Mutating an antibody Fv against a Methylotenera BolA family protein

The target is a BolA family protein from Methylotenera: MLSAQQLETYITQNLACDYIKVLGDDGTHFEAVIVSPEFVGKTMIKQHQLVYAALGDRMRAEIHALSMRTLTPEAWLKLQGGN

The starting Fv, numbered sequentially along each chain: VH: EVQLQQSGPELVQPGASVKISCKTSGYTPTRDIMHWVKQSHGKSLEWIGGILLRNGGTSYKQSFKDKATLTVDKSSSTAYMELNSLTSEDSAVYYCATNNLEYWGQGTLVTVSA VL: DILLTQSPAILSVSPGERVSFSCRASQSVGKFLHWFQQRINGSPRLLIEYAKSLVSGIPSRFSGSGSGTDFTLTINSVESEDIADYYCQQTGSEPATFGSGTKLEIK

Predicted starting complex, target first:
């Protein structure tokens, strides 16, 4: 069974993350919050593509739905303060 | 295990400045975010600002932009918050905390005397 | 700014009782609601993140539920060490905000 921890491990092995949290109880539907400096200067679509690229082909085939909140480190700090 | 050790309590006069330190030990990733939080006596928590340990980038709550200055010394794994132009309204406990606020320092009491 | 209203301000219960803490947001924050415990003279301690996810090392008697605007923290059998203030925090909308807190007292 695919776990949220396995996804966190795979993503962090291939994408530099300042913070990551993957949620999911059923092994096929997941939600993620991912903070990475590699997202700087990229659109949300390209940020999501980086996450999918970090997942192996095996993992992509097993994930039916992955909802993502992708943030640069600067955006994550701004989220706290609203400036 | 990550531990955050803050500098000791401060008793200061109105108009003075104080600089609080927060040293991380144990696992100390260079990509972490350090947050600073204020708690006035008997009141809730209020986010002040945060700093990216990687590059020193900062963000502040609007009400603290002219009050607080955040810096980091990567070589000593120490983050700092300087509070300027202190008034009695600045008397509070100040905390540092990492990332999603999962690890907290012990707090630094700042008392601004009349 | 999103207002988090915690009610009641004080809960007084006997050991072993089930207790629930309420946090209501002025507008939807999705699942981006987190719970903290703060014992007297202690630092805040993250208990629950993303409404329901129990943080590693937190006793299983704690649980969280809700989404959108109405959230609940539950202790299924209160122990004396649970005497503390409890705060919710939302990170769903800028700026992130904390609730006013609920004090738990043991009779």

All structures and binding effects here are model predictions, so experiments could tell a different story.

Problem: The starting design is the first baseline, the design to beat. Its VH D32, in CDR-H1, just grazes target D18. Is any binding penalty predicted from D32→N?

Solution: None; the prediction is a bonus. N32 makes no steady target contact in this candidate, but VH N99 gains a hydrogen bond to the backbone of target D18, and VL S53 gains one to target K21. Removing a negative charge near D18 probably relieves repulsion. This candidate becomes the baseline.

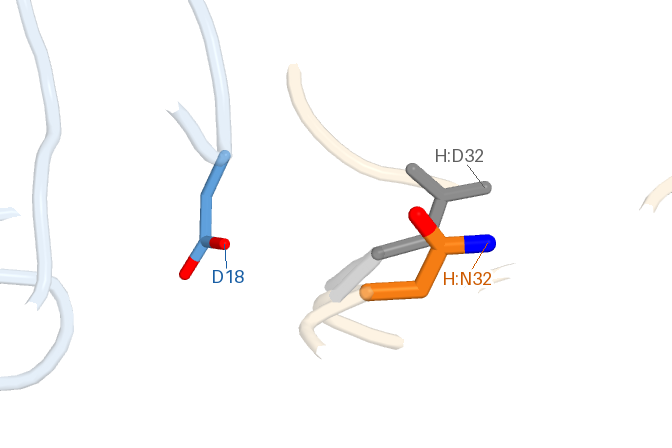
VH D32→N beside target D18, with the old side chain gray, the new one orange and target residues blue. These views use one predicted model apiece and draw its polar contacts as dashes; the text goes by what most predictions agree on, which may be fewer bonds.

Problem: VL P95, in CDR-L3, rests against target G81. Good or bad for predicted binding: P95→I?

Solution: Very bad. No reliable bound arrangement emerges, so the new contacts are unknown. Proline restricts the backbone and may hold this loop in a shape that fits the target. The baseline keeps P95.

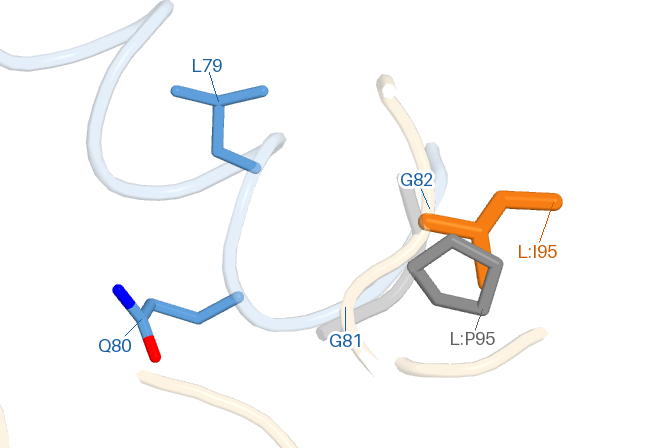
VL P95→I with target L79, Q80, G81 and G82.

Problem: VH I33, in CDR-H1, lies against target W76 and L77, while VH G50, in CDR-H2, brushes L77. Sort I33→A plus G50→R into one of three predicted bins: stronger binder, weaker binder, or no change.

Solution: Much weaker binder, with no trustworthy placement on the target. Alanine may give up hydrophobic contact, and arginine may crowd the target helix, but their effects cannot be separated. Neither is kept.

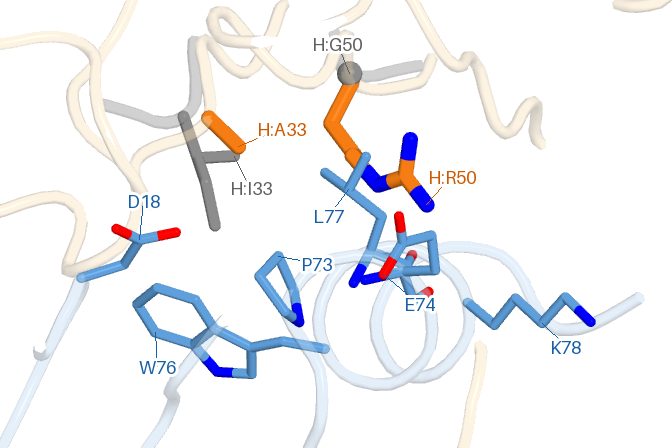
VH I33→A and G50→R overlaid on the baseline pose, near target P73, W76 and L77.

Problem: VH R31, in CDR-H1, has no lasting contact with the target. Is predicted binding gained or reduced with R31→Y?

Solution: Neither; it is essentially unchanged. Y31 also stays clear of the target, although VL Y50 picks up contact with target Y19. An aromatic ring presumably offers little with nothing to lean on. R31 stays.

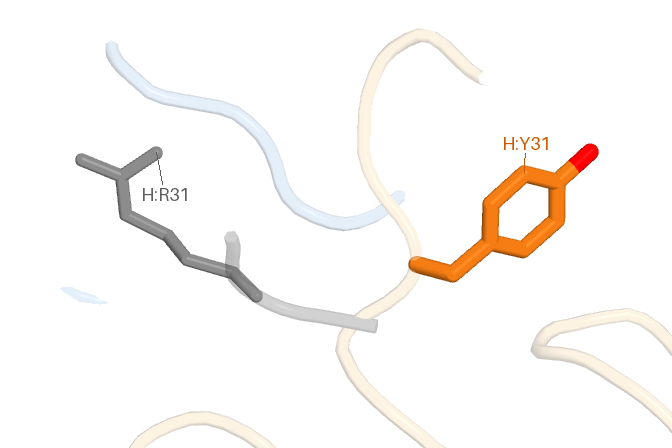
VH R31→Y, with no target residue near enough to show.

Problem: VH R31 still makes no steady target contact. What happens to predicted affinity when R31→S is introduced?

Solution: It holds about steady. S31 finds no partner either. Charged, aromatic and small polar side chains all fare alike, suggesting that this position lies outside the working interface. The baseline stands.

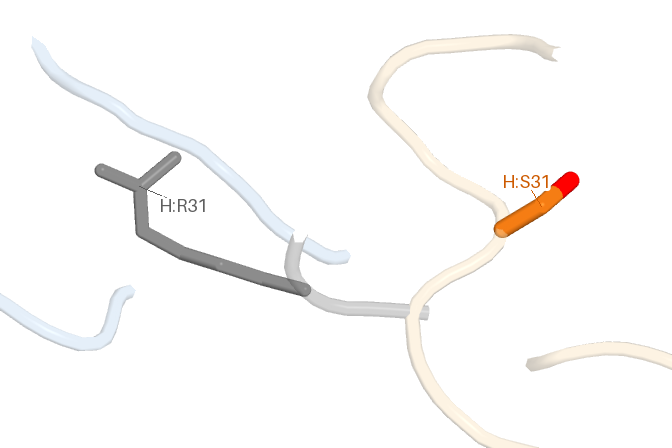
VH R31→S, with no target residue within the close-up's range.

Problem: VL E49, a framework residue, forms a hydrogen bond to target Y19 and a salt bridge with target K21. What's the likely effect of E49→N?

Solution: Likely a loss in binding. N49 only skims those residues. The hydrogen bonds from VL S53 to target K21 and VL Q89 to target Q80 also disappear, though VL G92 gains a backbone hydrogen bond to target R69. Shorter and uncharged, asparagine probably cannot replace glutamate's reach or its attraction to lysine. E49 stays.

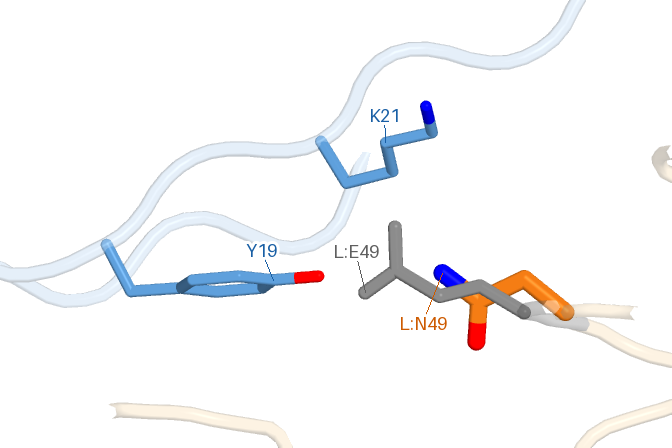
VL E49→N with target Y19 and K21.

Problem: VH G50 makes only glancing contact with target L77. Is any binding penalty predicted from G50→A?

Solution: None to speak of, and no bonus either. A50 meets L77 just as lightly. VL E49 settles against target K21, while VH N99 loses contact with target W76 and VL S53 loses its bond to K21. There seems to be room for a methyl group, but no reward for it. G50 stays.

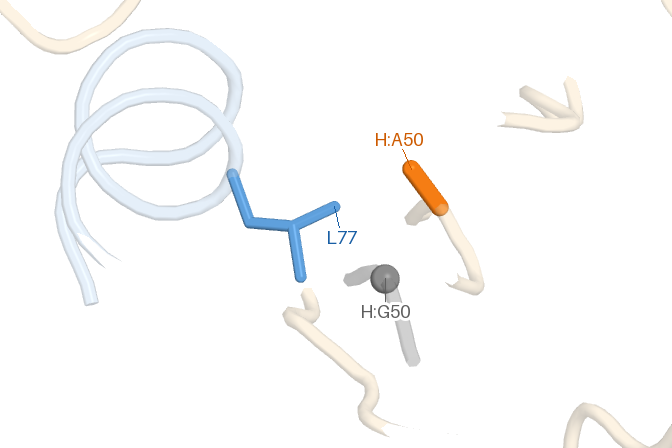
VH G50→A beside target L77.

Problem: The baseline still has VH G50 at the edge of target L77. Good or bad for predicted binding: G50→E?

Solution: Very bad, and the model cannot place the binder with confidence. Since alanine is tolerated, and the arginine-containing candidate also fares badly, the site probably lacks room for a long, charged side chain beside the hydrophobic leucine. The mutation is dropped.

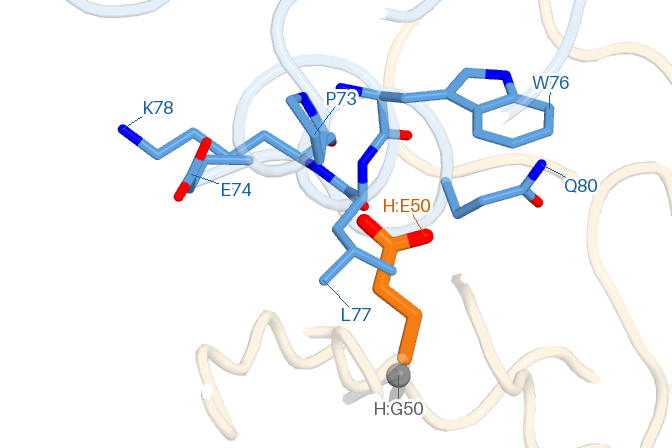
VH G50→E overlaid on the baseline pose, near target W76, L77 and Q80.

Problem: VH I33 contacts target W76 and L77, and VL E94, in CDR-L3, lies against target K78 and L79. Sort VH I33→L plus VL E94→A by prediction: stronger binder, weaker binder, or no change.

Solution: Stronger binder. L33 keeps W76, A94 keeps L79, and VH N55 gains a hydrogen bond to target E74. Contacts fade between VH R54 and target P37, VH N100 and target W76, and VL K31 and target E31. Leucine may fit better, or alanine may avoid burying a charge, but this candidate cannot assign the credit. Both mutations enter the baseline.

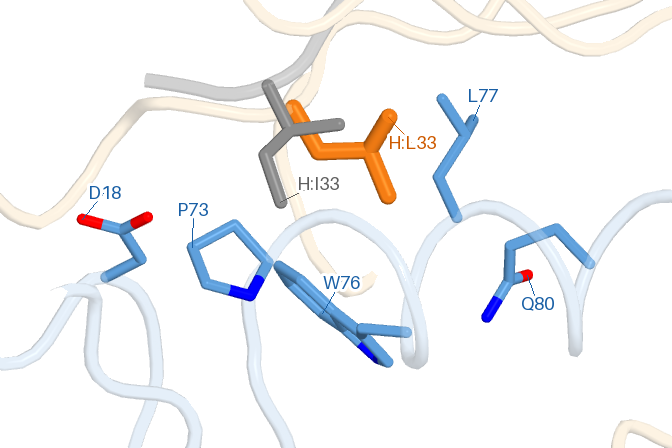
VH I33→L near target W76, L77 and Q80.

Problem: VH L33 now sits against target W76. Is predicted binding gained or reduced with the reversal L33→I, keeping VL A94?

Solution: Reduced. I33 still touches W76, and contacts even appear between VH T30 and target D18 and between VL A96 and target Q80, so the contacts do not explain the drop. The comparison does isolate a preference for leucine, perhaps because isoleucine branches closer to the backbone and fits differently. L33 stays.

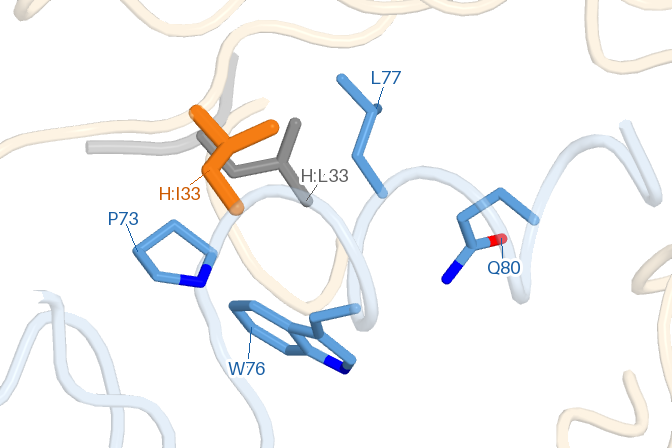
VH L33→I near target W76, L77 and Q80.

Problem: VH L33 contacts target W76, and VH G57, in CDR-H2, grazes target L77. What happens to predicted affinity when L33→M and G57→A are introduced together?

Solution: It falls. M33 reaches both W76 and L77, A57 still only grazes L77, and VL Y50 gains contact with target Y19, none of which accounts for the loss. Methionine's flexibility or the loss of glycine's backbone freedom could be responsible. Neither mutation is kept.

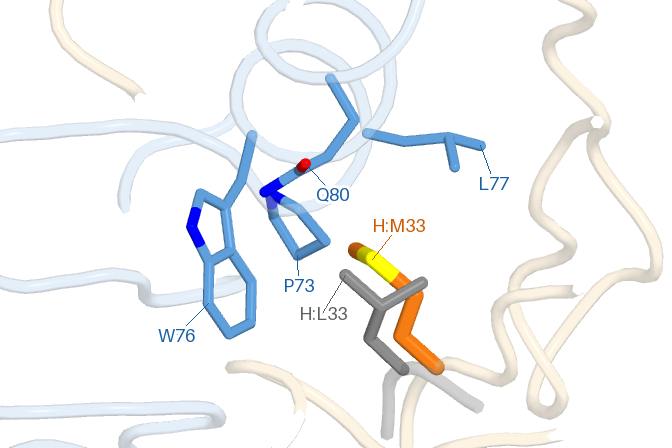
VH L33→M near target W76, L77 and Q80.

Problem: VH P29, in CDR-H1, has a faint contact with target D18. What's the likely effect of P29→S?

Solution: Likely no real change in binding. S29 has no steady target contact, so neither that faint touch nor this proline's rigidity appears to matter much. The baseline keeps P29.

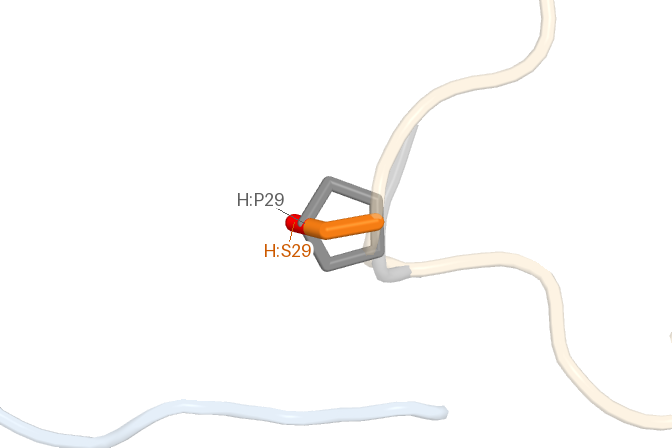
VH P29→S, with no target residue close enough to draw.

Problem: In the current baseline, VH N32 rests against target D18 and hydrogen-bonds to it. Is any binding penalty predicted from N32→E?

Solution: Yes, a penalty. E32 still touches D18, and VH T30 now does too, but the hydrogen bond gives way to a close pairing of negative charges. Asparagine outperforms both aspartate and glutamate here, which points to repulsion from D18. N32 stays.

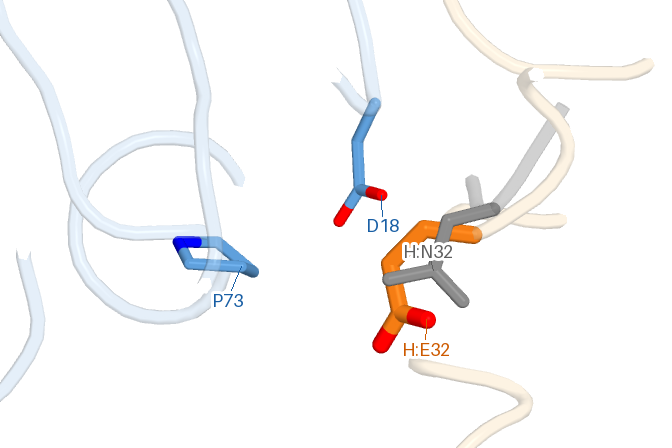
VH N32→E with target D18 and P73.

Problem: VL A96, in CDR-L3, forms a backbone-to-backbone hydrogen bond with target Q80. Good or bad for predicted binding: A96→N?

Solution: Good. N96 keeps the backbone bond and adds a hydrogen bond to Q80. Contacts also form between VH T30 and target C17, VH L33 and target Q80, and VL A94 and target G81. Unlike alanine's methyl group, an amide can donate and accept hydrogen bonds, which likely suits the glutamine. This candidate becomes the baseline.

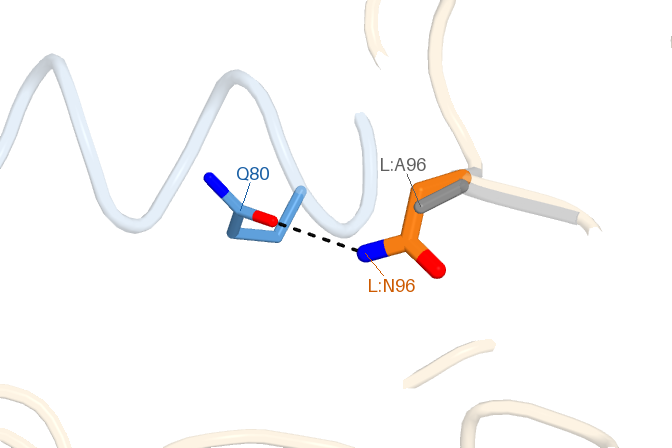
VL A96→N beside target Q80.

Problem: VH N99, in CDR-H3, hydrogen-bonds to the backbone of target D18 and leans on target W76. Sort N99→W into a predicted bin: stronger binder, weaker binder, or no change.

Solution: Much weaker binder. W99 spreads across target D18, Y19 and W76, but the backbone bond is gone and VH L33 loses target Q80. Broader contact apparently cannot replace a well-placed polar group. N99 stays.

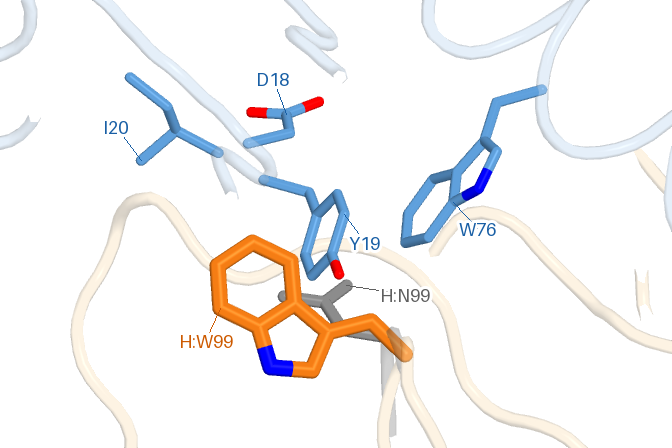
VH N99→W with target D18, Y19, I20 and W76.

Problem: VL F32, in CDR-L1, lightly touches target R69. Is predicted binding gained or reduced with F32→Y?

Solution: Neither; it is about the same. Y32 brushes target V33 and R69, and its added hydroxyl seems to find no hydrogen-bond partner on the target. The baseline keeps F32.

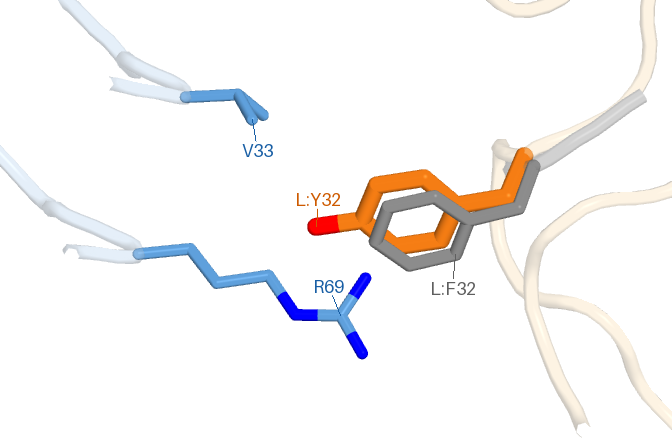
VL F32→Y with target V33 and R69.

Problem: VH N99 still bonds to the backbone of target D18 and contacts target W76. What happens to predicted affinity when N99→V is introduced?

Solution: It falls sharply. V99 touches target Y19 and W76, but its side chain cannot hydrogen-bond. VH T30 loses target C17, VH L33 loses target Q80, and VL Y50 loses target V33. Small and large hydrophobic replacements both do badly, so the missing bond is a likelier cause than bulk alone. N99 stays.

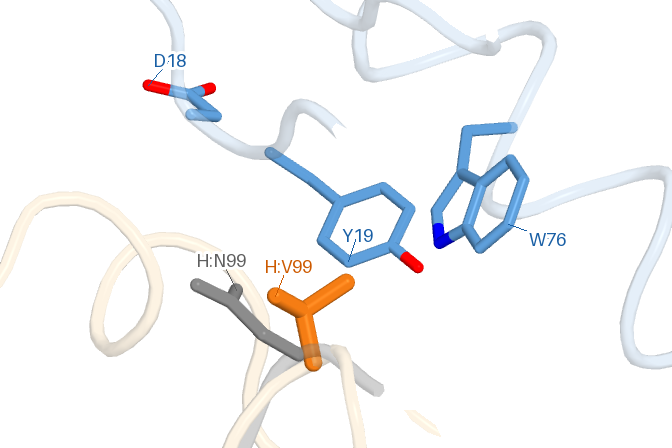
VH N99→V with target D18, Y19 and W76.

Problem: VL K31, in CDR-L1, forms a salt bridge with target E31. VL Y50, in CDR-L2, hydrogen-bonds to target Y19 and lies across target K21, L23 and V33. What's the likely effect of K31→R plus Y50→M?

Solution: Likely no real change in binding. R31 preserves the salt bridge and reaches L23. M50 contacts Y19 and L23 without the hydrogen bond, and VL F32 settles against V33. Gains and losses may cancel, though neither mutation is tested alone. Neither is kept.

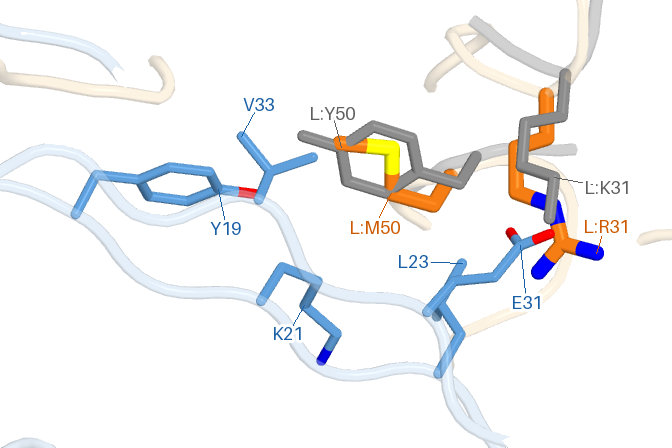
VL K31→R and Y50→M with target Y19, K21, L23, E31 and V33.

The best design carries VH D32→N, VH I33→L, VL E94→A and VL A96→N. It is predicted to bind far better than the start, with a confidently modelled interface.

Its sequences: VH: EVQLQQSGPELVQPGASVKISCKTSGYTPTRNLMHWVKQSHGKSLEWIGGILLRNGGTSYKQSFKDKATLTVDKSSSTAYMELNSLTSEDSAVYYCATNNLEYWGQGTLVTVSA VL: DILLTQSPAILSVSPGERVSFSCRASQSVGKFLHWFQQRINGSPRLLIEYAKSLVSGIPSRFSGSGSGTDFTLTINSVESEDIADYYCQQTGSAPNTFGSGTKLEIK

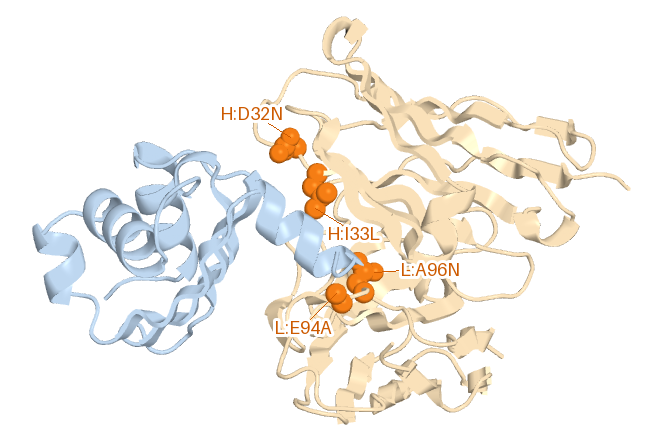
The final complex, with the target pale blue, the binder pale orange and the side chains that differ from the start as orange spheres.

Against this target, the predictions favor matched polar groups along the strand bearing D18, Y19 and K21. Target D18 is best met by neutral amides at VH 32 and VH 99, while target Y19 and K21 suit a glutamate at VL 49. Both lysine and arginine at VL 31 pair with target E31.

Along the target helix bearing W76, L77 and Q80, the predictions favor leucine at VH 33 against W76, glycine or alanine at VH 50 beside L77, and asparagine at VL 96 to bond with Q80. Proline at VL 95 is preferred next to target G81. VL A94 accompanies a predicted gain, but its own contribution is unresolved, and the changes tried at VH 29, VH 31 and VL 32 matter little.

The predictions argue against an acid at VH 32, a hydrophobic residue at VH 99, a long charged side chain at VH 50, and giving up VL E49 or VL P95.